The target is the chemotaxis phosphatase CheX-like domain-containing protein from Mobiluncus.

Target sequence: MDQEIREAVLNIANDVFYALIDKREGTVREWTEEIEPFQDPIYAWIESQGDKQLRVMLAMEDSTAKDLTRAMYLLGETDEVTEEDQRDAFGEIVNVIGGNMKSIVEDSGNLVLPKVEKEKPTDQDSPLVSVNLNWKGKFLVVSISDLNTPRDAA

Starting minibinder sequence: SIIDLFRRFLIAKRAGGKAFADSLLDFREEAYRERAENPNFSPFEEFLYPRLHQLIEEAIEEVRRQ

Predicted complex (target, then binder):
């Protein structure tokens, strides 16, 4: 396990959440509790088109994504969050995370159009690193995948 | 800070409308000023700065098409 990459992901997540979500440092830490399967997941990802084809993906409950969107746009706790709001918010979040991760993994490619969907990407990935995060008691996952690595070496 | 400016821009962009459109040149000027007044950006800020300019210029172009 590459502890340095995991620490970099955690640091980047905290920077992004400070900048876009909470205006307060240290709101994100590693998840140390038991992991439950998602009940109503949402996935946001962005991919690079460089020498490496990398995917940076966020996964979380839809309710958590709504809370993050409300925080980002300074909405009230009961304000409605549209699908457009979520796509706009998480498109930018994954773009900023992805851009910062490119420098860590030395990827010179350009990030491509972000996606926000209720289902995982259909081209199955094998993450290089997957970090479980805790934001104010809410679970989310950041993963980085190398799309050039063969999924099946048989 | 460039970080505060970035978030202010995203919030204004979501709100949209004439107020957002009228603020675009001010956002661009503020971004240049932030760079000039704060020469020691962190690596994170170095990423945000060109991204913010990209978003501002895209918004200016969108307004011009309307």
């Amino acid at each position: 396990m590459d502890q340095e990459i995991r620490e970099a992901v955690l640091n980047i997540a905290n920077d992004v959440f400070y900048a876009l979500i909470d205006k307060r440092e240290g709101t994100v830490r590693e998840w140390t509790e038991e992991i439950e399967p998602f009940q109503d997941p949402i996935y946001a990802w962005i991919e690079s088109q460089g020498d490496k084809q990398l995917r940076v993906m966020l996964a979380m409950e839809d309710s958590t994504a709504k809370d993050l969107t409300r925080a980002m746009y300074l909405l009230g706790e009961t304000d409605e969050v549209t699908e457009e709001d979520q796509r706009d918010a998480f498109g930018e979040i994954v773009n900023v995370i992805g851009g910062n991760m490119k420098s860590i993994v030395e990827d010179s490619g350009n990030l491509v159009l972000p996606k926000v969907e209720k289902e995982k990407p259909t081209d199955q990935d094998s993450p290089l690193v997957s970090v479980n995060l805790n934001w104010k008691g809410k679970f989310l996952v950041v993963s980085i995948s190398d799309l050039n690595t063969p999924r099946d070496a048989a | 800070s460039i970080i505060d400016l970035f978030r202010r821009f995203l919030i204004a962009k979501r709100a949209g409308g004439k107020a957002f459109a009228d603020s675009l040149l001010d956002f661009r000027e503020e971004a240049y000023r932030e760079r000039a007044e704060n020469p020691n950006f962190s690596p994170f800020e170095e990423f945000l700065y060109p991204r913010l300019h990209q978003l501002i210029e895209e918004a200016i172009e969108e307004v011009r098409r309307q």

All structures and outcomes described here are computational predictions of the binding interface, not measurements.

## Design 1: F47Y

In the F47Y variant, predicted recognition of the target is about equal to that of the starting binder. The phenylalanine, on the binder's third helix, lies against target V96, G99 and N100. Tyrosine gives up N100 but hydrogen-bonds to target N95 and its backbone, and binder R51 also bonds to N95. The new bonds bring no net gain, so the start remains the best design so far.

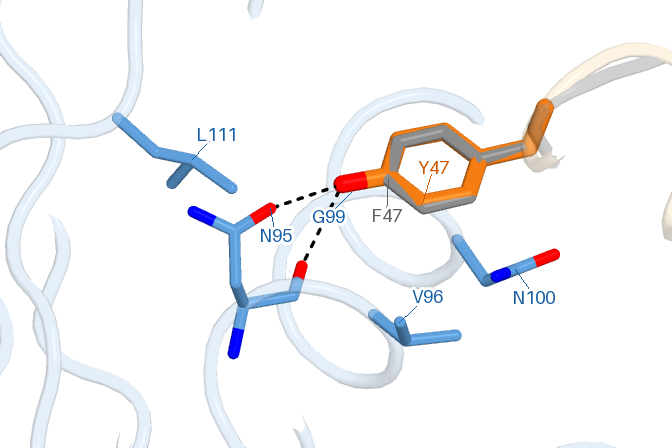
F47Y beside target N95, V96, G99 and N100, with the old side chain gray, the new one orange and target residues blue. Dashes in these pictures mark polar contacts in a single prediction; the discussion ignores those that don't recur across predictions.

## Design 2: R14I and F47Y

Engagement of the target by the R14I and F47Y variant is predicted to wane sharply. Binder R14, on the first helix, rests against target Y73 and L75 and forms a salt bridge with D85, which isoleucine cannot do. The variant cannot be placed reliably on the target. Since F47Y alone is neutral, R14I is the likely cause.

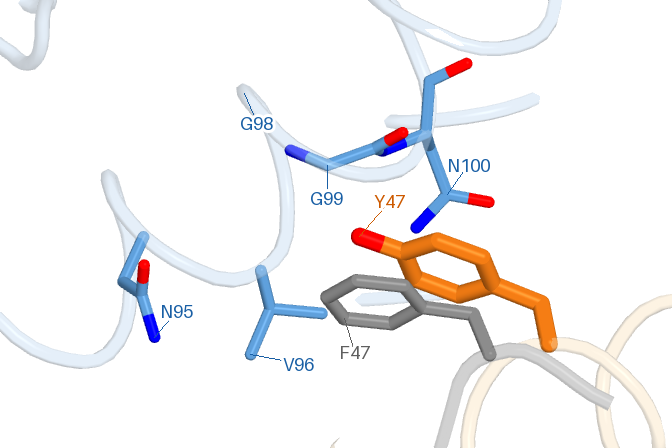
The F47Y edit with target N95, V96, G99 and N100.

## Design 3: L10W and R14I

On this prediction, L10W with R14I would make binding far weaker. Binder L10 sits one helical turn from R14, against target M72 and E92, and with both replaced no dependable binding arrangement emerges. Tryptophan may be too bulky here, but losing the arginine could account for the whole effect.

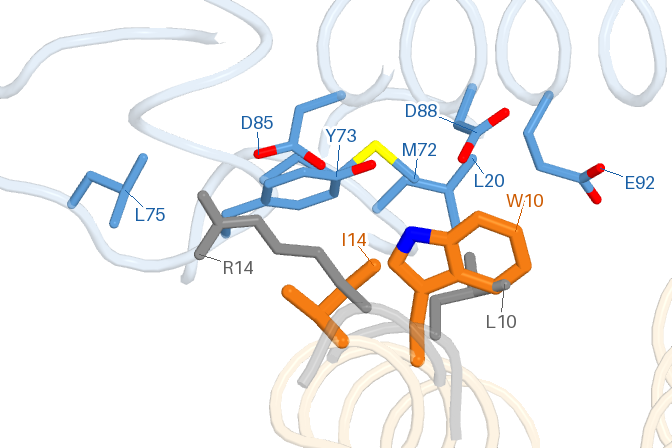
L10W and R14I among target M72, Y73, L75, D85 and E92.

## Design 4: F47H

With F47H, the binder is expected to hold the target about as firmly. The smaller ring keeps target V96 and G99 but loses N100. Elsewhere, binder R51 meets target N95, and binder L55 gains contact with target E92 as binder F6 loses it. These shifts appear to cancel, and the edit is not kept.

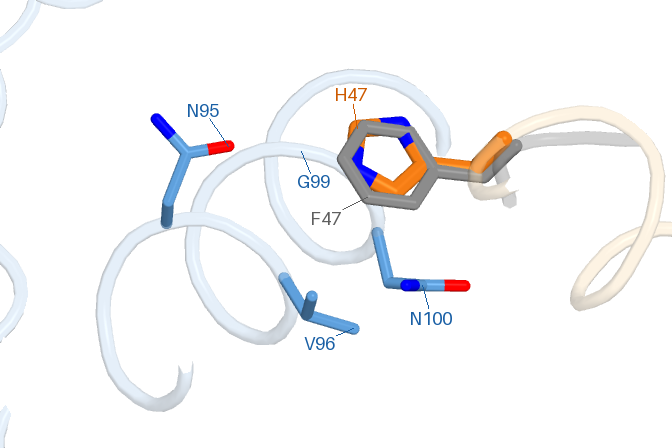
F47H beside target N95, V96, G99 and N100.

## Design 5: F47Q

F47Q seems to leave predicted affinity intact. Like tyrosine, glutamine touches target V96 and G99 and hydrogen-bonds to N95 and its backbone. Binder I3 and F6 lose touch with target Y18 and E92, respectively. Position 47 apparently does not need an aromatic ring, but the start is still the best design so far.

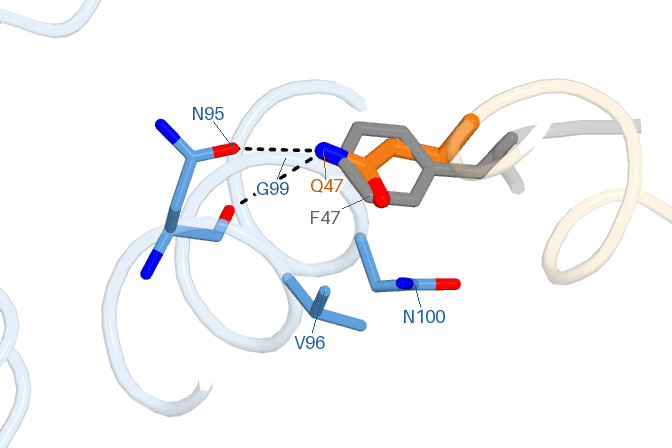
F47Q beside target N95, V96, G99 and N100.

## Design 6: F44K

In the F44K variant, modelled recognition is poorer than in the best design so far. Binder F44, on the third helix, spans target D15, V16, A19, V96 and N100. Lysine forms a salt bridge with D15 but abandons the rest, and binder F6 loses target V96. A charge pair seems a poor exchange for a ring covering a partly nonpolar patch.

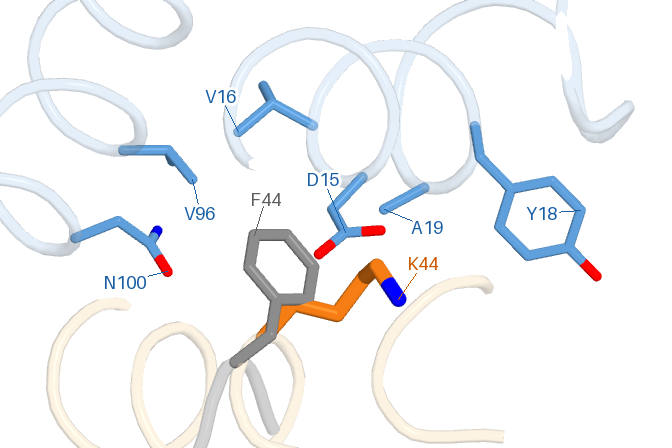
F44K among target D15, V16, A19, V96 and N100.

## Design 7: L55H

Engagement of the target by the L55H variant is predicted to intensify. The leucine, farther along the binder's third helix, only grazes target E92, whereas histidine lies against it and forms a hydrogen bond. Binder R51 also gains a hydrogen bond to target N95, although binder F6 loses target V96. A polar ring plausibly suits the carboxylate better than a hydrocarbon does. This becomes the best design so far.

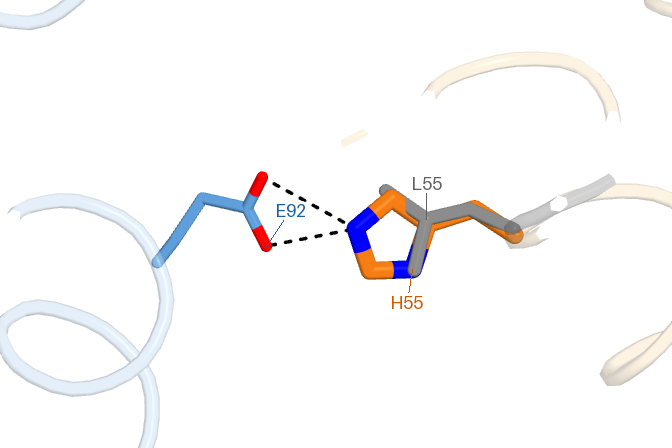
L55H beside target E92.

## Design 8: R14S

On this prediction, R14S would make binding much weaker. The model finds no trustworthy placement for the binder. Serine is short and uncharged, so it probably supplies neither arginine's salt bridge to target D85 nor its contact with Y73 and L75.

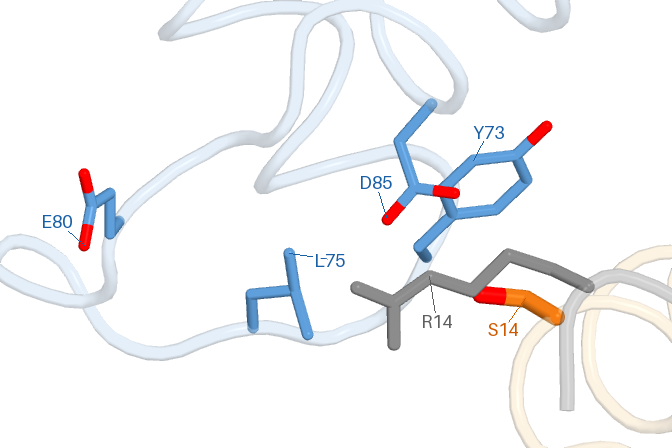
R14S with target Y73, L75, E80 and D85.

## Design 9: H55N

With H55N, the binder is expected to hold the target less firmly. Asparagine preserves the hydrogen bond to target E92 but loses the close packing that histidine provides. The bond alone therefore seems insufficient to explain histidine's advantage, and H55 stays.

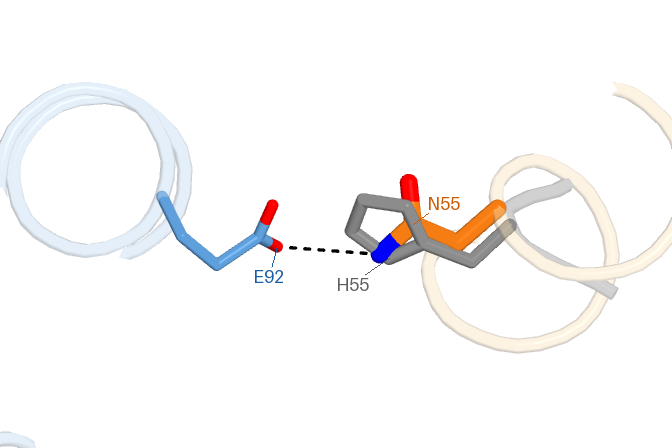
H55N beside target E92.

## Design 10: H55R

H55R seems to diminish computed affinity greatly. A salt bridge to target E92 replaces histidine's hydrogen bond and packing, and binder I3 loses target Y18. Binder R51 already pairs with E92, so a second arginine may crowd like charges together, but the contacts do not explain so large a loss.

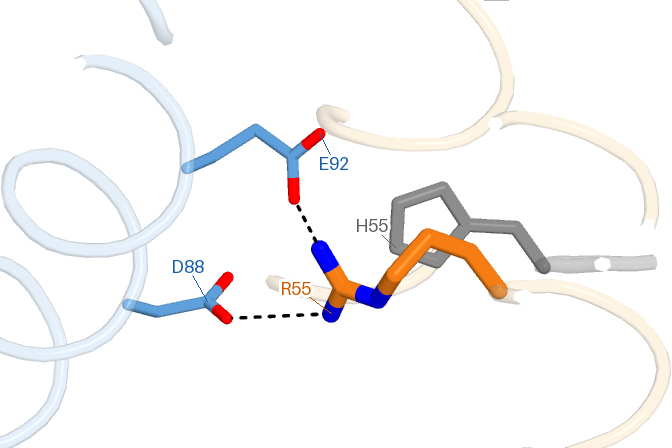
H55R with target D88 and E92.

## Design 11: I11F

In the I11F variant, predicted recognition is far poorer than in the best design so far. Either side chain reaches from the binder's first helix to target Y73 and L74, but with phenylalanine, binder R51 loses its hydrogen bond and contact with target N95. The larger ring may alter how the whole binder sits.

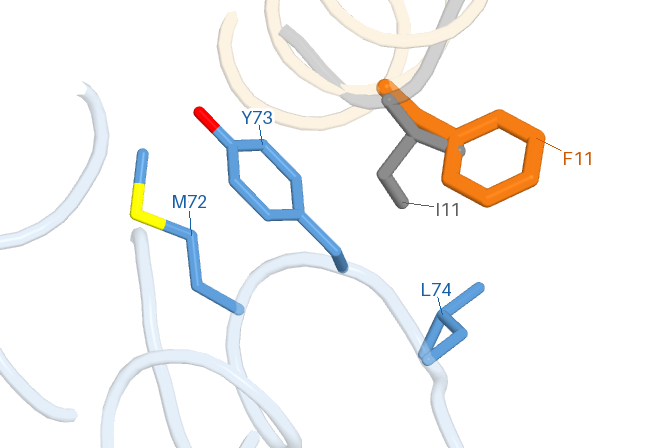
I11F beside target M72, Y73 and L74.

## Design 12: R7M and F44V

Engagement of the target by the R7M and F44V variant wanes in the model. Binder R7, on the first helix, touches target L20 and hydrogen-bonds to the backbone of I21 and A71. Methionine touches L20 and M72 but makes neither bond. Valine, meanwhile, retains only target D15 from the broad footprint of binder F44. Either edit, or both, could be responsible.

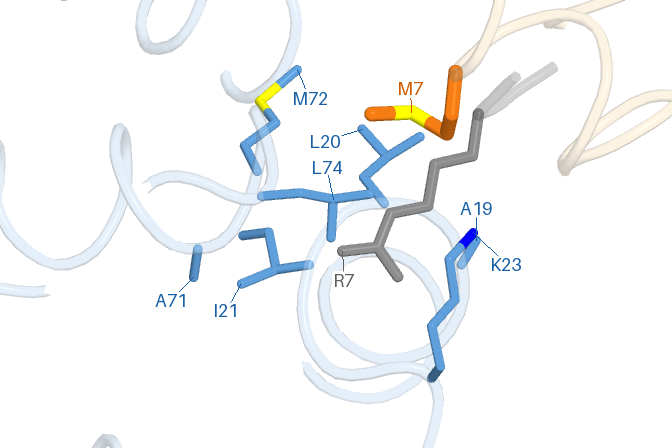
The R7M edit among target L20, I21, A71 and M72.

## Design 13: R14Y

On this prediction, R14Y would make binding far weaker. The binder has no well-defined position on the target. Tyrosine offers bulk and a hydroxyl group but no positive charge for target D85, which suggests that size alone cannot replace arginine.

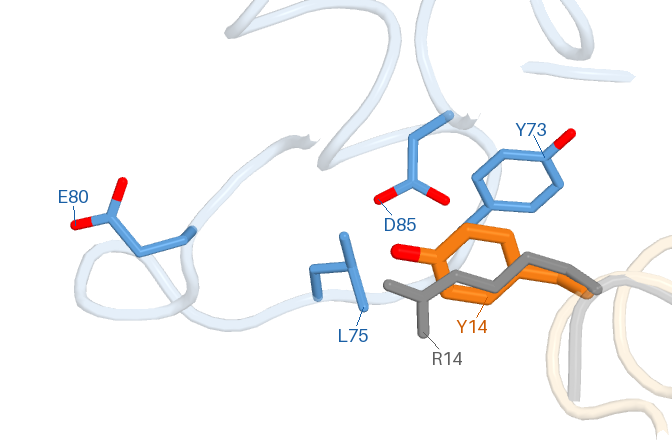
R14Y laid onto the earlier design's pose, with target Y73, L75, E80 and D85.

## Design 14: F44Y

With F44Y, the binder is expected to hold the target much less firmly. Only a hydroxyl is added, yet no reliable complex results, so there are no new contacts to inspect. The site around target V16, A19 and V96 may lack the room or the hydrogen-bond partner that a buried hydroxyl needs.

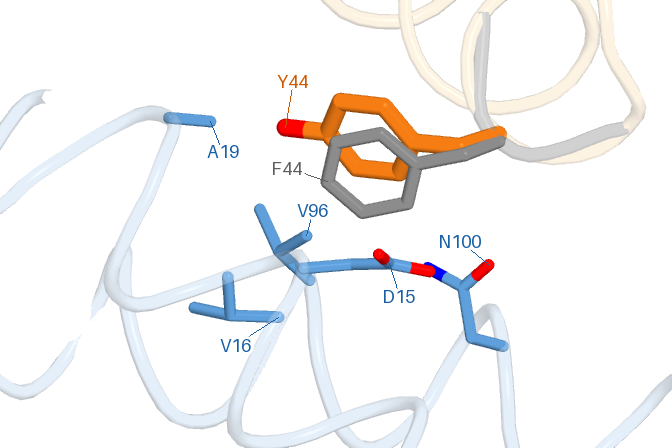
F44Y laid onto the earlier design's pose, with target D15, V16, A19, V96 and N100.

## Design 15: F6H

F6H seems to enhance predicted affinity. Binder F6, on the first helix, lies against target L20 and E92. Histidine gives up L20 but stays against E92 and adds a hydrogen bond to it. As at binder position 55, a ring that can donate a hydrogen bond appears to suit this glutamate. The best design so far now carries F6H and L55H.

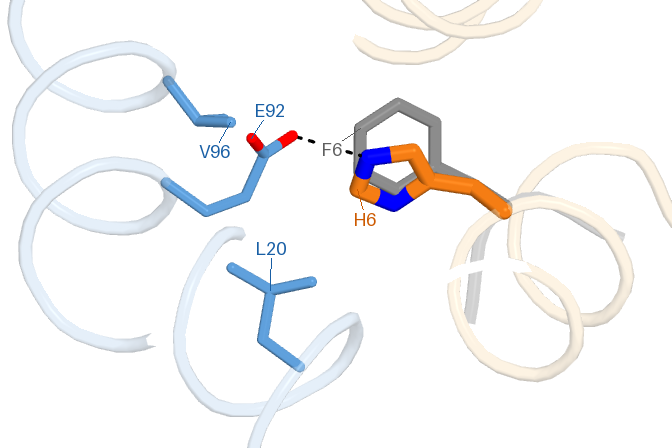
F6H among target L20, E92 and V96.

## Design 16: K13R

In the K13R variant, computed recognition is about equal to that of the best design so far. Binder K13, on the first helix, makes no lasting contact, while arginine forms a salt bridge with target D88. The cost of ordering and desolvating the side chain may offset the attraction. The edit is not kept.

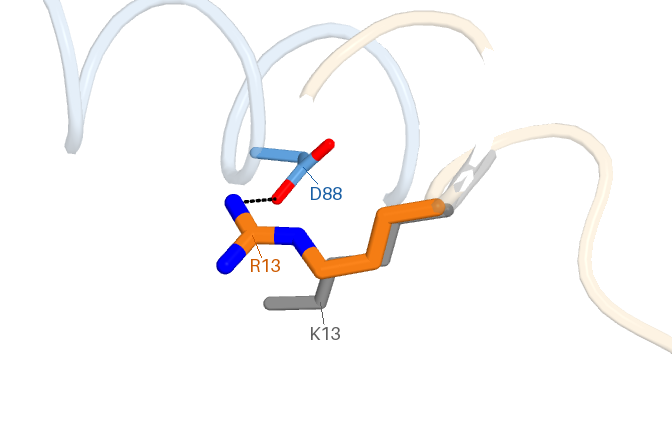
K13R beside target D88.

## Design 17: R14M

Engagement of the target by the R14M variant is predicted to fall steeply. Methionine keeps target Y73 but loses L75 and the salt bridge to D85. Binder L10 also loses target M72, and binder H55 no longer nestles against target E92. A long, flexible chain seems inadequate without arginine's charged tip.

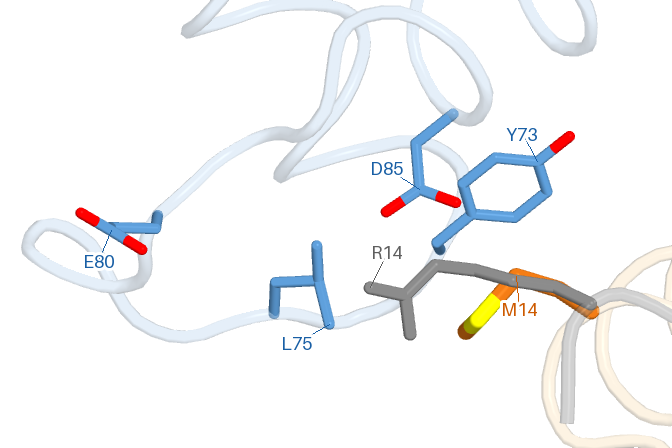
R14M with target Y73, L75, E80 and D85.

## Design 18: I11F alongside H6

On this prediction, I11F would make binding far weaker in the H6 binder too. Phenylalanine again touches target Y73 and L74, but now binder R7 loses its contact and backbone hydrogen bond with target L20, and binder L10 loses target M72. Both I11F designs shed contacts elsewhere, which suggests that the ring fits only at the expense of other residues.

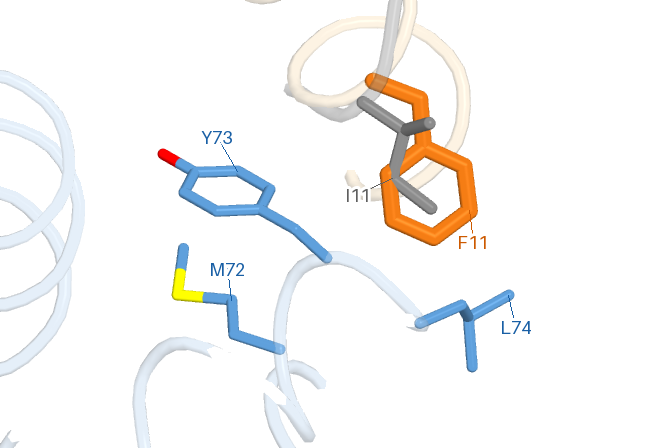
I11F with target M72, Y73 and L74.

## Design 19: F47Q and H55L

With F47Q and H55L, the binder is expected to hold the target more firmly. Where binder F47 touches target V96 and G99, glutamine lies along G99, N100 and S103, a more polar stretch that may suit its amide. The restored leucine gives up the hydrogen bond to target E92 and only brushes it, while binder H6 gains target L20. With H6 bonded to E92, a second histidine may be dispensable, but neither edit is tested alone in this setting, so neither can take the credit. Both are kept.

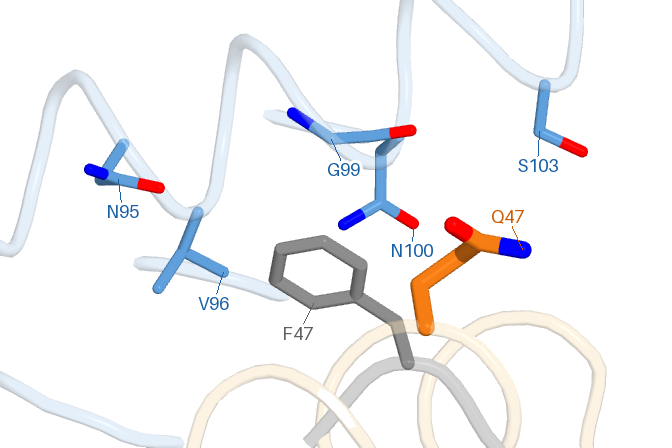
The F47Q edit with target V96, G99, N100 and S103.

## What the target wants

Design 19 is the best overall and is predicted to bind far better than the start. With position 55 back to leucine, it differs only by F6H and F47Q.

Final sequence: SIIDLHRRFLIAKRAGGKAFADSLLDFREEAYRERAENPNFSPFEEQLYPRLHQLIEEAIEEVRRQ

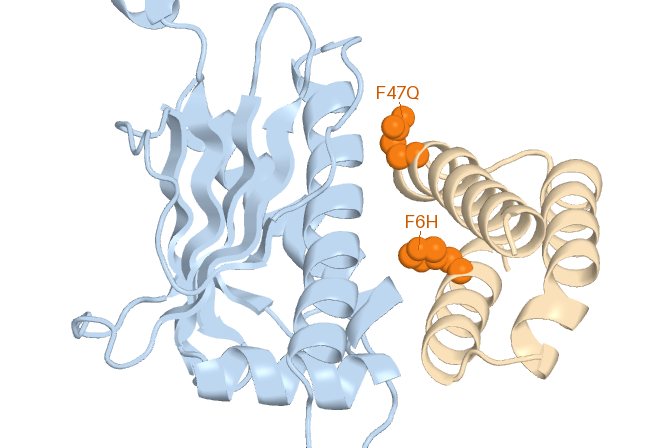
The whole final complex, with the target pale blue, the binder pale orange and the side chains changed by F6H and F47Q as orange spheres.

On the binder's first helix, the predictions favor arginine at 14, to pair with target D85 while lying against Y73 and L75. Every replacement tried there fares far worse. They prefer isoleucine to phenylalanine at 11, beside target Y73 and L74, and histidine to phenylalanine at 6, beside target E92. Binder R7, which hydrogen-bonds to the target backbone, and binder L10 also line the interface, though neither is edited alone.

On the third helix, they favor phenylalanine at 44 to cover the patch around target V16, A19 and V96, and the unedited R51 supplies a salt bridge to target E92. Binder position 47 accepts a ring or an amide, and the choice at 55 depends on context: histidine helps in the starting binder, while leucine serves alongside H6 and Q47.

The predictions argue against removing the charge at 14, adding a ring at 11, placing lysine or tyrosine at 44, or exchanging histidine at 55 for arginine or asparagine. New salt bridges from 13, 44 and 55 bring no gain. What they favor is a polar group that fits closely against the target while R14, I11 and F44 stay in place.